# Designing a minibinder against a sigma-70 family factor

The target was a sigma-70 family RNA polymerase sigma factor from Planococcaceae, one of the proteins that direct bacterial transcription to promoters. The site was a helical surface mixing hydrophobic and charged side chains.

Target sequence: MLTNRQLRRLARHDERLLPVVIDAYGPWVKAICYRIVAPIAGTSAVEECVNDVFLRIWTKAPTFDGTPEQFKGWVGQVTKSVAIDHYRKVQRQLEREALYANIPETPVEEKDDSFHEQIATLSTIDQHIFKMKYEAGYSSKEIAEQLHLTVASVDNRLSRGRRQLAVTLHPKRRDDDATPIF

Starting binder, 72 residues: SRIAFLSLRRAIMDDIFDADNEEELLEIGESAIEEILENEDDLTDDEKAELISMVVSYVPALSDIFRVQNAQ

Predicted structure:
């Protein structure tokens, strides 16, 4: 549970509180998202829901006016709202598909599962930054404005995330600085 | 029919998601089960089972969320 001081820091968008909030509420948020989203959308959709929850908590934290004890209830309400939105998006897609069940589905609907799987090891906010940068084409300045981060923080997170992904793809690569081993 | 199944699923889930408190949520769940079981010809037995399974999964899930919010 966050202290009153930590809650005020979160409301002012102190980035050092991001891992604190995720550590404190992550398992509970994931359990709620799982119960609402997984039955209709499968377990792979749960992580995206969890990421959207923490993004919503981050952006809406300045609007919370209450005690640390009340904050858990508020986190629960944000989680419910986001998870229901995810459920309804999938429900509408399934209804659309059912109405067109006798029309051949195009096989060209390719999911970029490789990109999403590769970034899954990054923190919740860093995954969102990567999607905005590399899928949606936002600049670091646009990302910073939308996520209430500094441009420096966005750039640092992109840099660290690229290094982390490079290690994940090539965990035994040693000589990237001058002489590749082939 | 598939259309009847999807229409009833949407109506039940909208009621469950829009419940304002745990008491209302439980009443909605009970009414939904009755409506599913009273469906004579629009739903197959498998479709009824799927809808009932959905209600008994989601009602407790959302009830747990209300209890945490009220306990503070």
């Amino acid at each position: 549970m966050l202290t009153n001081r930590q809650l005020r820091r979160l409301a002012r968008h102190d980035e050092r509180l991001l891992p604190v909030v995720i550590d404190a509420y992550g398992p509970w948020v994931k359990a709620i998202c799982y119960r609402i989203v997984a039955p209709i959308a499968g377990t792979s959709a749960v992580e995206e829901c969890v990421n959207d929850v923490f993004l919503r908590i981050w952006t809406k934290a300045p609007t919370f006016d209450g005690t640390p004890e009340q904050f858990k209830g508020w986190v629960g309400q944000v989680t419910k709202s986001v998870a229901i939105d995810h459920y309804r998006k999938v429900q509408r897609q399934l209804e659309r598909e059912a109405l067109y069940a006798n029309i051949p589905e195009t096989p060209v609907e390719e999911k970029d599962d490789s990109f999403h799987e590769q970034i899954a090891t990054l923190s919740t906010i860093d995954q969102h930054i990567f999607k905005m940068k590399y899928e949606a084409g936002y600049s670091s300045k646009e990302i910073a404005e939308q996520l209430h981060l500094t441009v420096a923080s966005v750039d640092n997170r992109l840099s660290r995330g690229r290094r982390q992904l490079a290690v994940t793809l090539h965990p035994k690569r040693r000589d990237d600085d001058a002489t590749p081993i082939f | 029919s598939r259309i009847a199944f999807l229409s009833l699923r949407r109506a039940i889930m909208d009621d469950i998601f829009d419940a304002d408190n745990e008491e209302e949520l439980l009443e909605i769940g009970e009414s939904a089960i009755e409506e599913i079981l009273e469906n004579e010809d629009d739903l197959t037995d498998d479709e009824k089972a799927e809808l009932i399974s959905m209600v008994v999964s989601y009602v407790p899930a959302l009830s747990d969320i209300f209890r945490v919010q009220n306990a503070q």

Initially, binder helix 1 lay against the target between Ile84 and Glu95, while helix 3 met target residues including Trp28, Ile32, Arg35, Ile36 and Lys80. Every structure and every effect on binding described here came from computation rather than experiment. Each round made substitutions in the running best binder, beginning with this starting design.

## Round 1

Ala61 to Lys, Leu62 to Gln and Gln72 to Arg amounted to a large downgrade in predicted binding. No reliable pose emerged. Ala61 had rested against the target's Arg35, and Leu62 against its Ile36 and Lys80, so charge repulsion and lost hydrophobic packing were plausible causes. The starting design stayed.

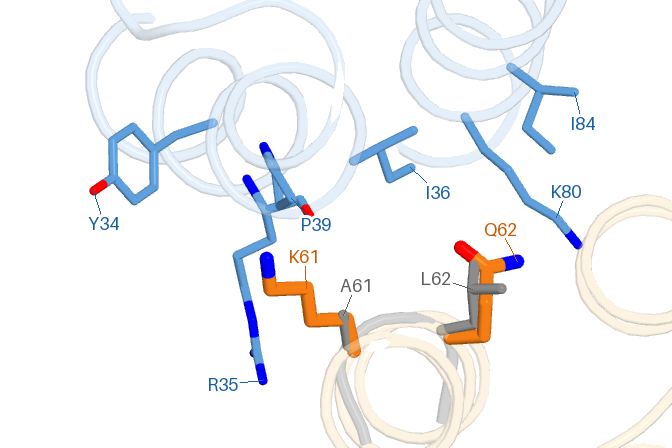
Leu62 to Gln and Ala61 to Lys, overlaid on the earlier pose near target Arg35, Ile36 and Lys80, with old side chains gray, new ones orange and target residues blue. In every panel, a dashed line is a polar contact in that particular model; the text counts only contacts that most of the models share.

## Round 2

For Asp14 to Ser and Pro60 to Ile, the computed binding was weaker, and both were dropped. Serine could not replace Asp14's salt bridge to the target's Arg88, which also lost its packing against binder Phe17. Ile60, like the proline, only grazed target Arg35.

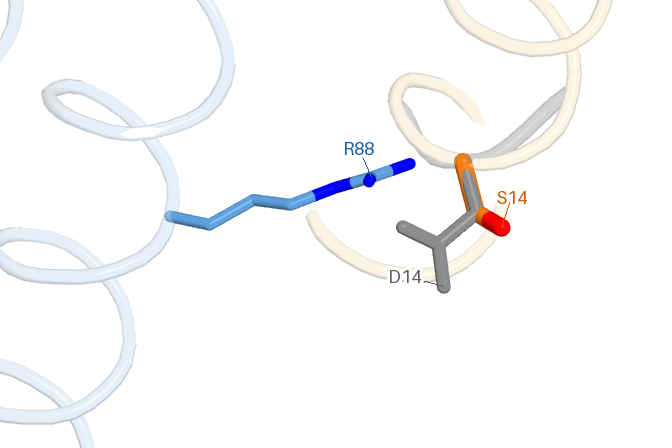
Asp14 to Ser beside target Arg88.

## Round 3

Pro60 to Ser and Asp64 to Glu had a favorable predicted effect, giving a new running best. Ser60 formed a hydrogen bond to the target's Arg35, and Glu64 preserved the salt bridge to it. Surrounding this arginine with oxygen atoms probably helped, as might removing a proline from a helix.

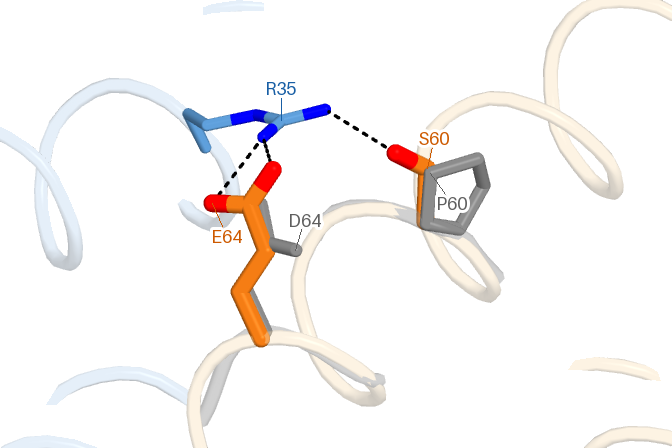
Asp64 to Glu and Pro60 to Ser beside target Arg35.

## Round 4

With Phe17 to Met, Ser57 to Arg and Tyr58 to Lys included, the binder was expected to fall far short of the running best. The discarded variant had no dependable pose. It removed aromatic rings that had packed against the target's Tyr87 and added positive charge near its Arg35, either of which could have mattered.

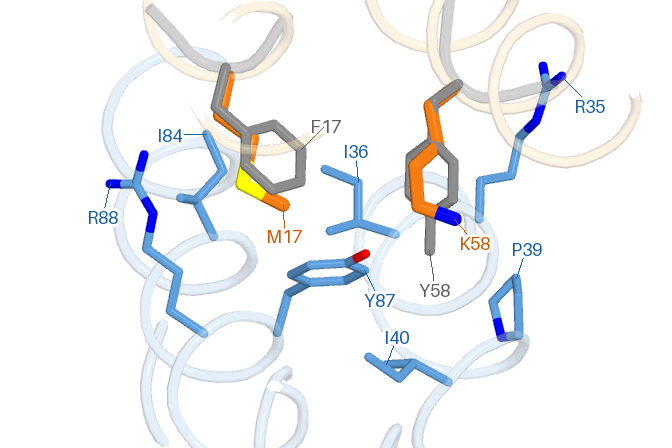
Tyr58 to Lys and Phe17 to Met, overlaid on the earlier pose near target Ile36, Ile84 and Tyr87.

## Round 5

For Ser60 to Gly, Glu64 to His and Val68 to Ala, predicted affinity was lower than for the running best, which stayed. The hydrogen bond and salt bridge to the target's Arg35 disappeared. Alanine also seemed too short to reproduce valine's packing against target Trp28 and Lys72.

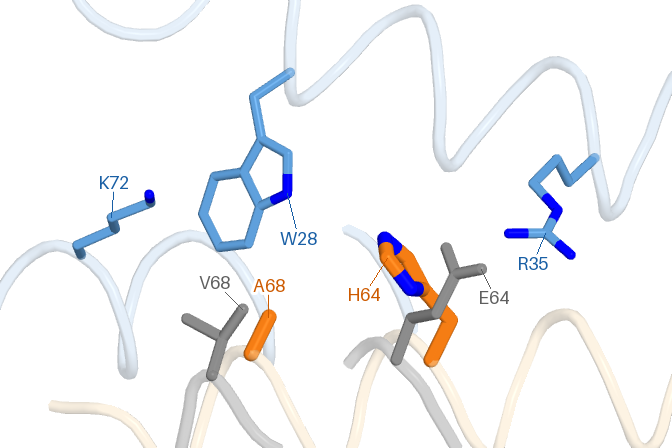
Val68 to Ala and Glu64 to His near target Trp28, Arg35 and Lys72.

## Round 6

The variant with Leu6 to Ile, Arg9 to Asn and Val68 to Ile showed improved modelled binding and became the running best. Whereas Arg9 had only skimmed the target, Asn9 hydrogen-bonded to its Tyr87 and Gln91. Ile6 added packing against target Leu94 and a backbone hydrogen bond to Gln91, while Ile68 kept valine's partners. Binder Met54 also settled against target Pro39 and Ile40. A closer fit along helix 1 was a plausible explanation.

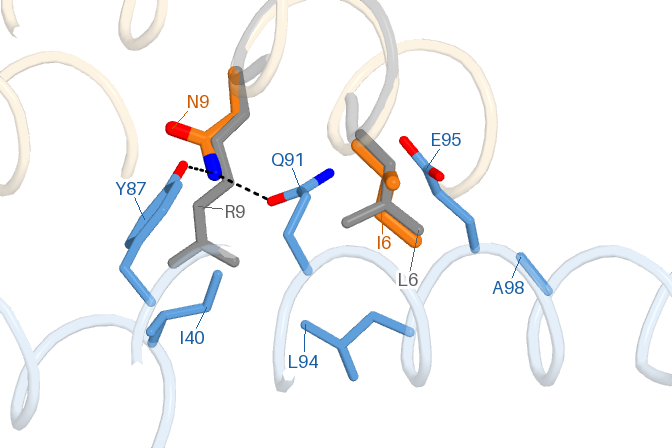
Leu6 to Ile and Arg9 to Asn near target Tyr87, Gln91 and Leu94, with the old binder overlaid on the new pose.

## Round 7

Asn9 to Phe, Phe17 to Ile and Gln72 to Arg were together a large downgrade in predicted binding and were rejected. Phe9 packed against the target's Ile40 and Tyr87 but could not make asparagine's hydrogen bonds, perhaps the main cost. Ile17 still reached target Ile84 and Tyr87, while Arg72 found no stable partner.

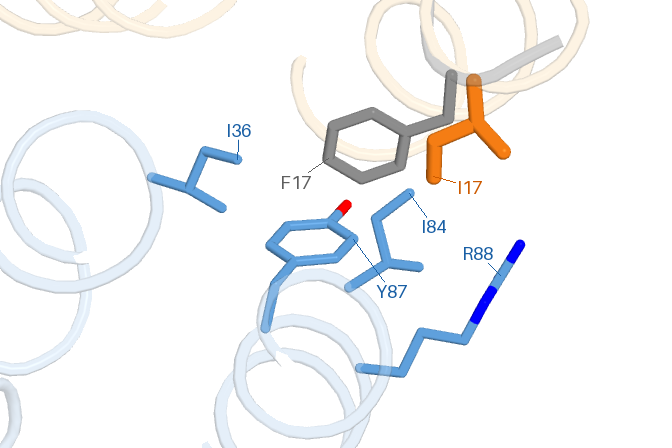
Phe17 to Ile near target Ile84, Tyr87 and Arg88.

## Round 8

For Thr44 to Ile, Glu50 to Arg and Ser57 to Gly, computed binding weakened, so none was kept. Arg50 gained a hydrogen bond to the backbone of the target's Pro39, but Gly57 lost serine's bond to the backbone of its Arg35. Glycine may also have loosened helix 3. Position 44 stayed off the interface.

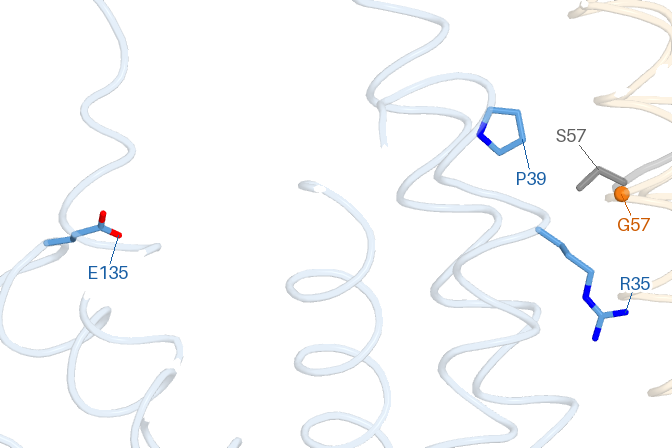
Ser57 to Gly near target Arg35 and Pro39.

## Round 9

Ser57 to Asp and Ala61 to Leu were roughly neutral for predicted binding, leaving the running best in place. Asp57 gave up the hydrogen bond to the target's Arg35 backbone, and Leu61 lost contact with its Ile32. The pose shifted, and a salt bridge between binder Asp18 and target Arg88 may have helped offset the losses.

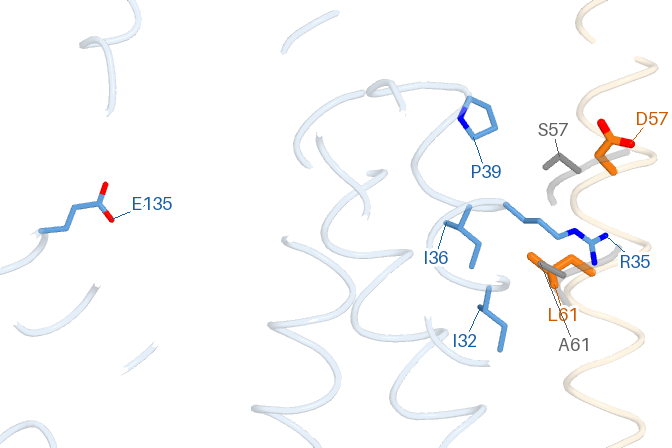
Ala61 to Leu and Ser57 to Asp near target Ile32, Arg35 and Ile36.

## Round 10

With Asn21 to Ser and Ile68 to Val included, the binder was expected to outbind the running best, and it took over that role. The contacts did not explain the gain. Loop position 21 had no lasting contact before or after, and the restored valine met the target's Trp28 and Lys72 as isoleucine had.

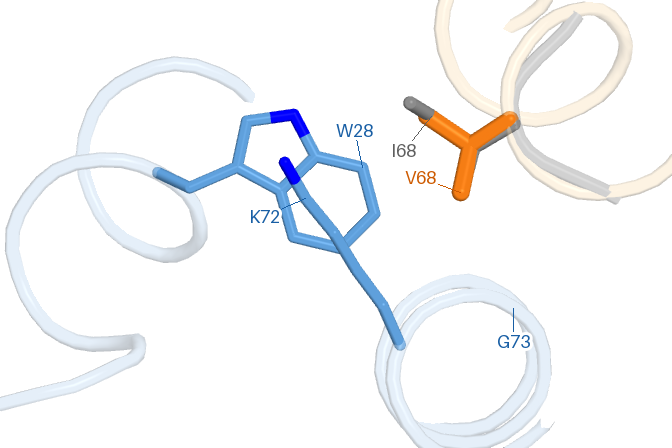
Ile68 to Val near target Trp28 and Lys72.

## Round 11

For Asn9 to Gln and Asn39 to Ala, predicted affinity was far lower, and the pair was dropped. The longer Gln9 still hydrogen-bonded to the target's Tyr87, but not to its Gln91. The pose shifted, and binder Ile6 lost its hold on target Gln91 and Leu94. Binder position 39 had no stable target contact, though an indirect effect remained possible.

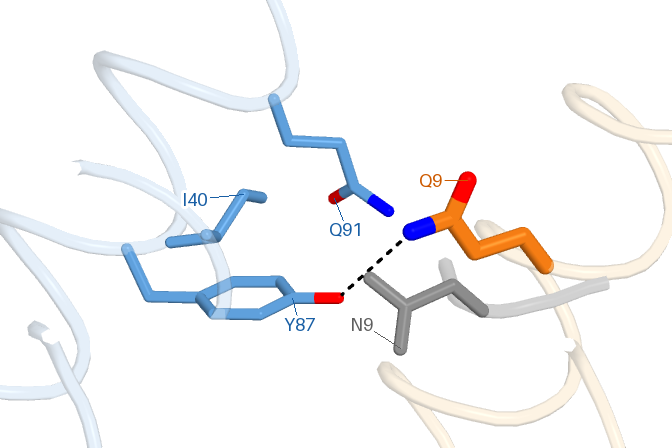
Asn9 to Gln near target Tyr87 and Gln91.

## Round 12

The variant with Arg2 to Lys, Ile6 to Leu and Asn9 to Gln showed reduced modelled binding and was set aside. Lys2 reached the target's Ala98, but Leu6 kept only its Glu95 and Gln9 only its Tyr87. Binder Met54 and Ser57 also lost contacts, suggesting a looser fit extending to helix 3.

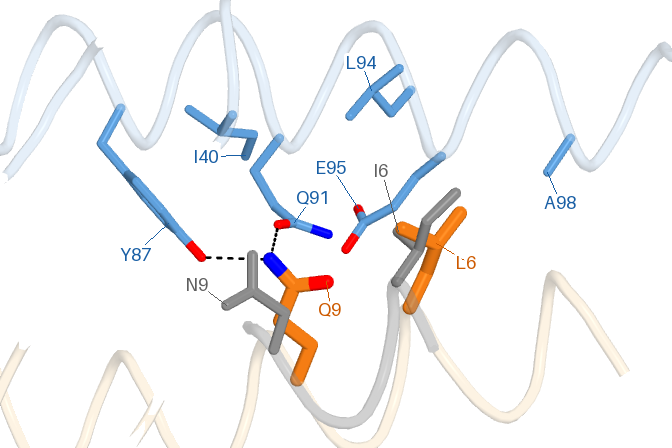
Ile6 to Leu and Asn9 to Gln near target Tyr87, Gln91 and Glu95.

## Round 13

Leu62 to Phe, Ile65 to Met and Val68 to Phe amounted to a downgrade in predicted binding and were not retained. All stayed packed against the target, with Phe62 also reaching its Ile84 and Met65 trading its Gly76 for Ile36. However, binder Ile6 and Met54 lost contacts, so the added bulk may have disturbed the fit elsewhere.

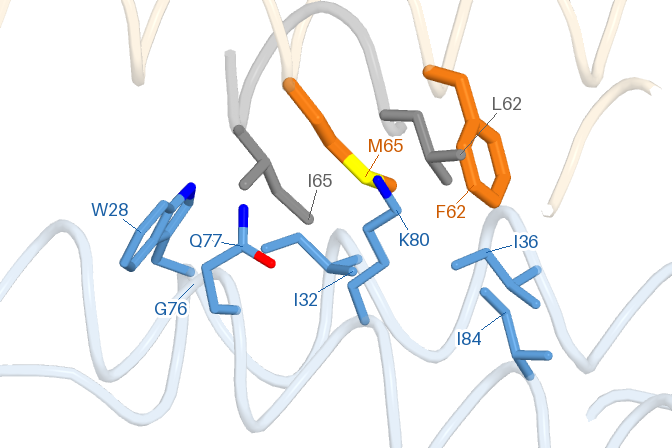
Ile65 to Met and Leu62 to Phe near target Ile32, Ile36, Lys80 and Ile84.

## Round 14

For Ile3 to Leu, Ile65 to Ser and Gln72 to Asn, computed binding was much weaker, and the running best stood. Ser65 hydrogen-bonded to the target's Lys80 but gave up isoleucine's packing against its Ile32, Gly76 and Lys80, probably a poor exchange. The shorter Asn72 lost target Glu69 and Gln70, and position 3 lost an already marginal contact.

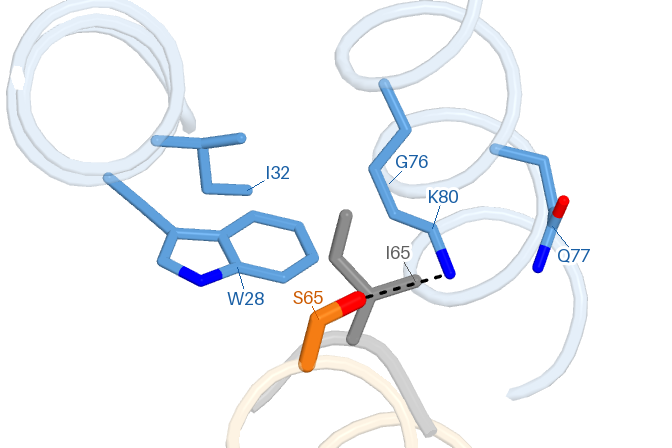
Ile65 to Ser near target Ile32, Gly76 and Lys80.

## Round 15

Ile6 to Leu, Ala61 to Glu and Leu62 to Ala had little net effect on predicted binding and were not adopted. Leu6 kept packing against the target's Leu94 and Glu95. Glu61 gained a salt bridge to target Arg35, possibly balancing the packing against target Ile36 and Lys80 that Ala62 surrendered.

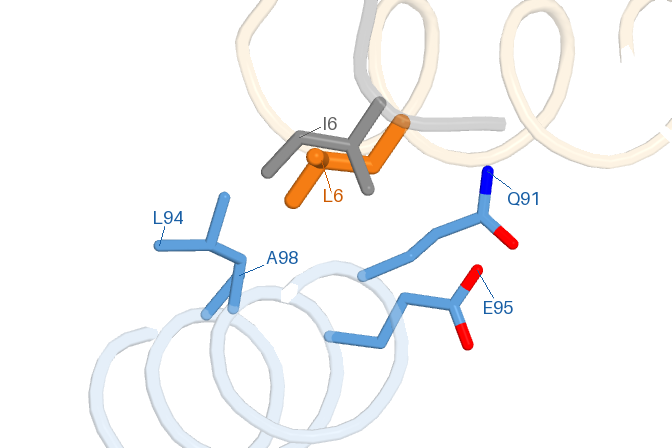
Ile6 to Leu near target Gln91, Leu94 and Glu95.

## Round 16

With Phe17 to Ile, Ser60 to Gln and Ala61 to Val included, the binder was expected to underperform the running best, which remained. Ile17 no longer reached the target's Tyr87, and Gln60 lost the hydrogen bond to its Arg35. Val61 kept alanine's partners, making those losses the likelier causes.

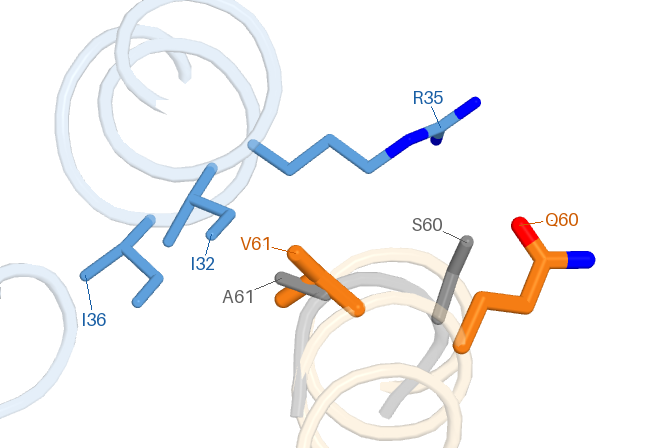
Ala61 to Val and Ser60 to Gln near target Ile32, Arg35 and Ile36.

## Round 17

For Ala61 to Glu, Leu62 to Glu and Val68 to Ala, predicted affinity was far lower. The variant had no trustworthy pose and was rejected. Because Glu61 had been tolerated in round 15, suspicion fell on Glu62, which put a charge beside the target's hydrophobic Ile36. Shrinking Val68 may have added to the cost.

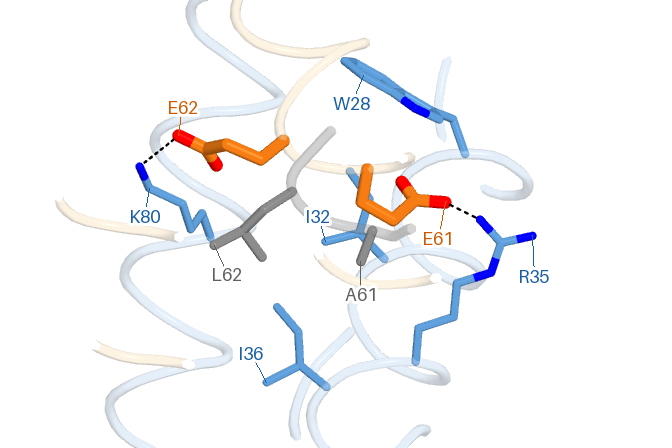
Ala61 to Glu and Leu62 to Glu near target Arg35, Ile36 and Lys80.

## Round 18

The variant with Ile6 to Leu, Asn9 to Gln and Tyr58 to Thr showed improved modelled binding and was kept. Leu6 packed against the target's Leu94 and Glu95, and Gln9 hydrogen-bonded to its Tyr87, although both lost their bonds to its Gln91. Thr58 gave up tyrosine's packing against target Ile36 and Pro39, while binder Met54 gained contact with target Tyr87.

Round 12 had combined the same Leu6 and Gln9 with Lys2 and Tyr58, so their value evidently depended on context. Removing the tyrosine ring may have let Met54 settle more closely.

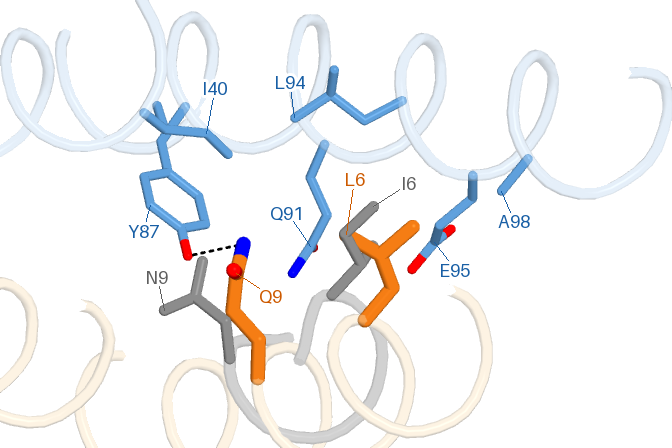
Ile6 to Leu and Asn9 to Gln near target Tyr87, Leu94 and Glu95.

## What the predictions favor at this site

The round 18 design was the best overall, with a confidently modelled interface and far better predicted binding than the start. It differed from the start by Arg9 to Gln, Asn21 to Ser, Tyr58 to Thr, Pro60 to Ser and Asp64 to Glu.

Final binder: SRIAFLSLQRAIMDDIFDADSEEELLEIGESAIEEILENEDDLTDDEKAELISMVVSTVSALSEIFRVQNAQ

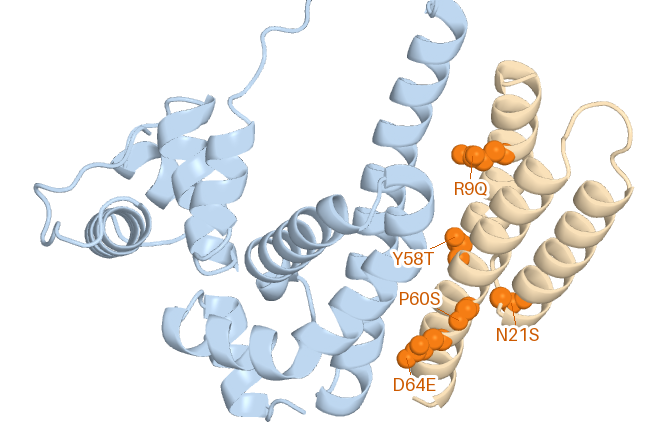
The final complex, with the target pale blue, the binder pale orange and side chains that differ from the start as orange spheres.

Because substitutions came in groups, individual preferences remained inferences. On helix 1, the predictions favored leucine or isoleucine at position 6 against target Leu94, and an amide at 9 bonding to target Tyr87, with the best amide depending on context. Binder Met13 and Phe17 also packed against that tyrosine, while Arg10 and Asp14 paired with target Glu95 and Arg88.

On helix 3, they favored hydrogen-bonding or acidic partners for target Arg35, supplied by Ser57, Ser60 and Glu64. Binder Met54, Ala61, Leu62, Ile65 and Val68 provided modestly sized nonpolar side chains for the surface spanning target Trp28, Ile32, Ile36, Pro39 and Lys80. Binder Gln69 and Gln72 added hydrogen bonds at the end.

The changes to avoid, judging by the weaker predictions, were positive charge near target Arg35, polar residues at binder positions 62 and 65, combined enlargement of 62, 65 and 68, and loss of Asp14, Phe17 or the partners of target Arg35.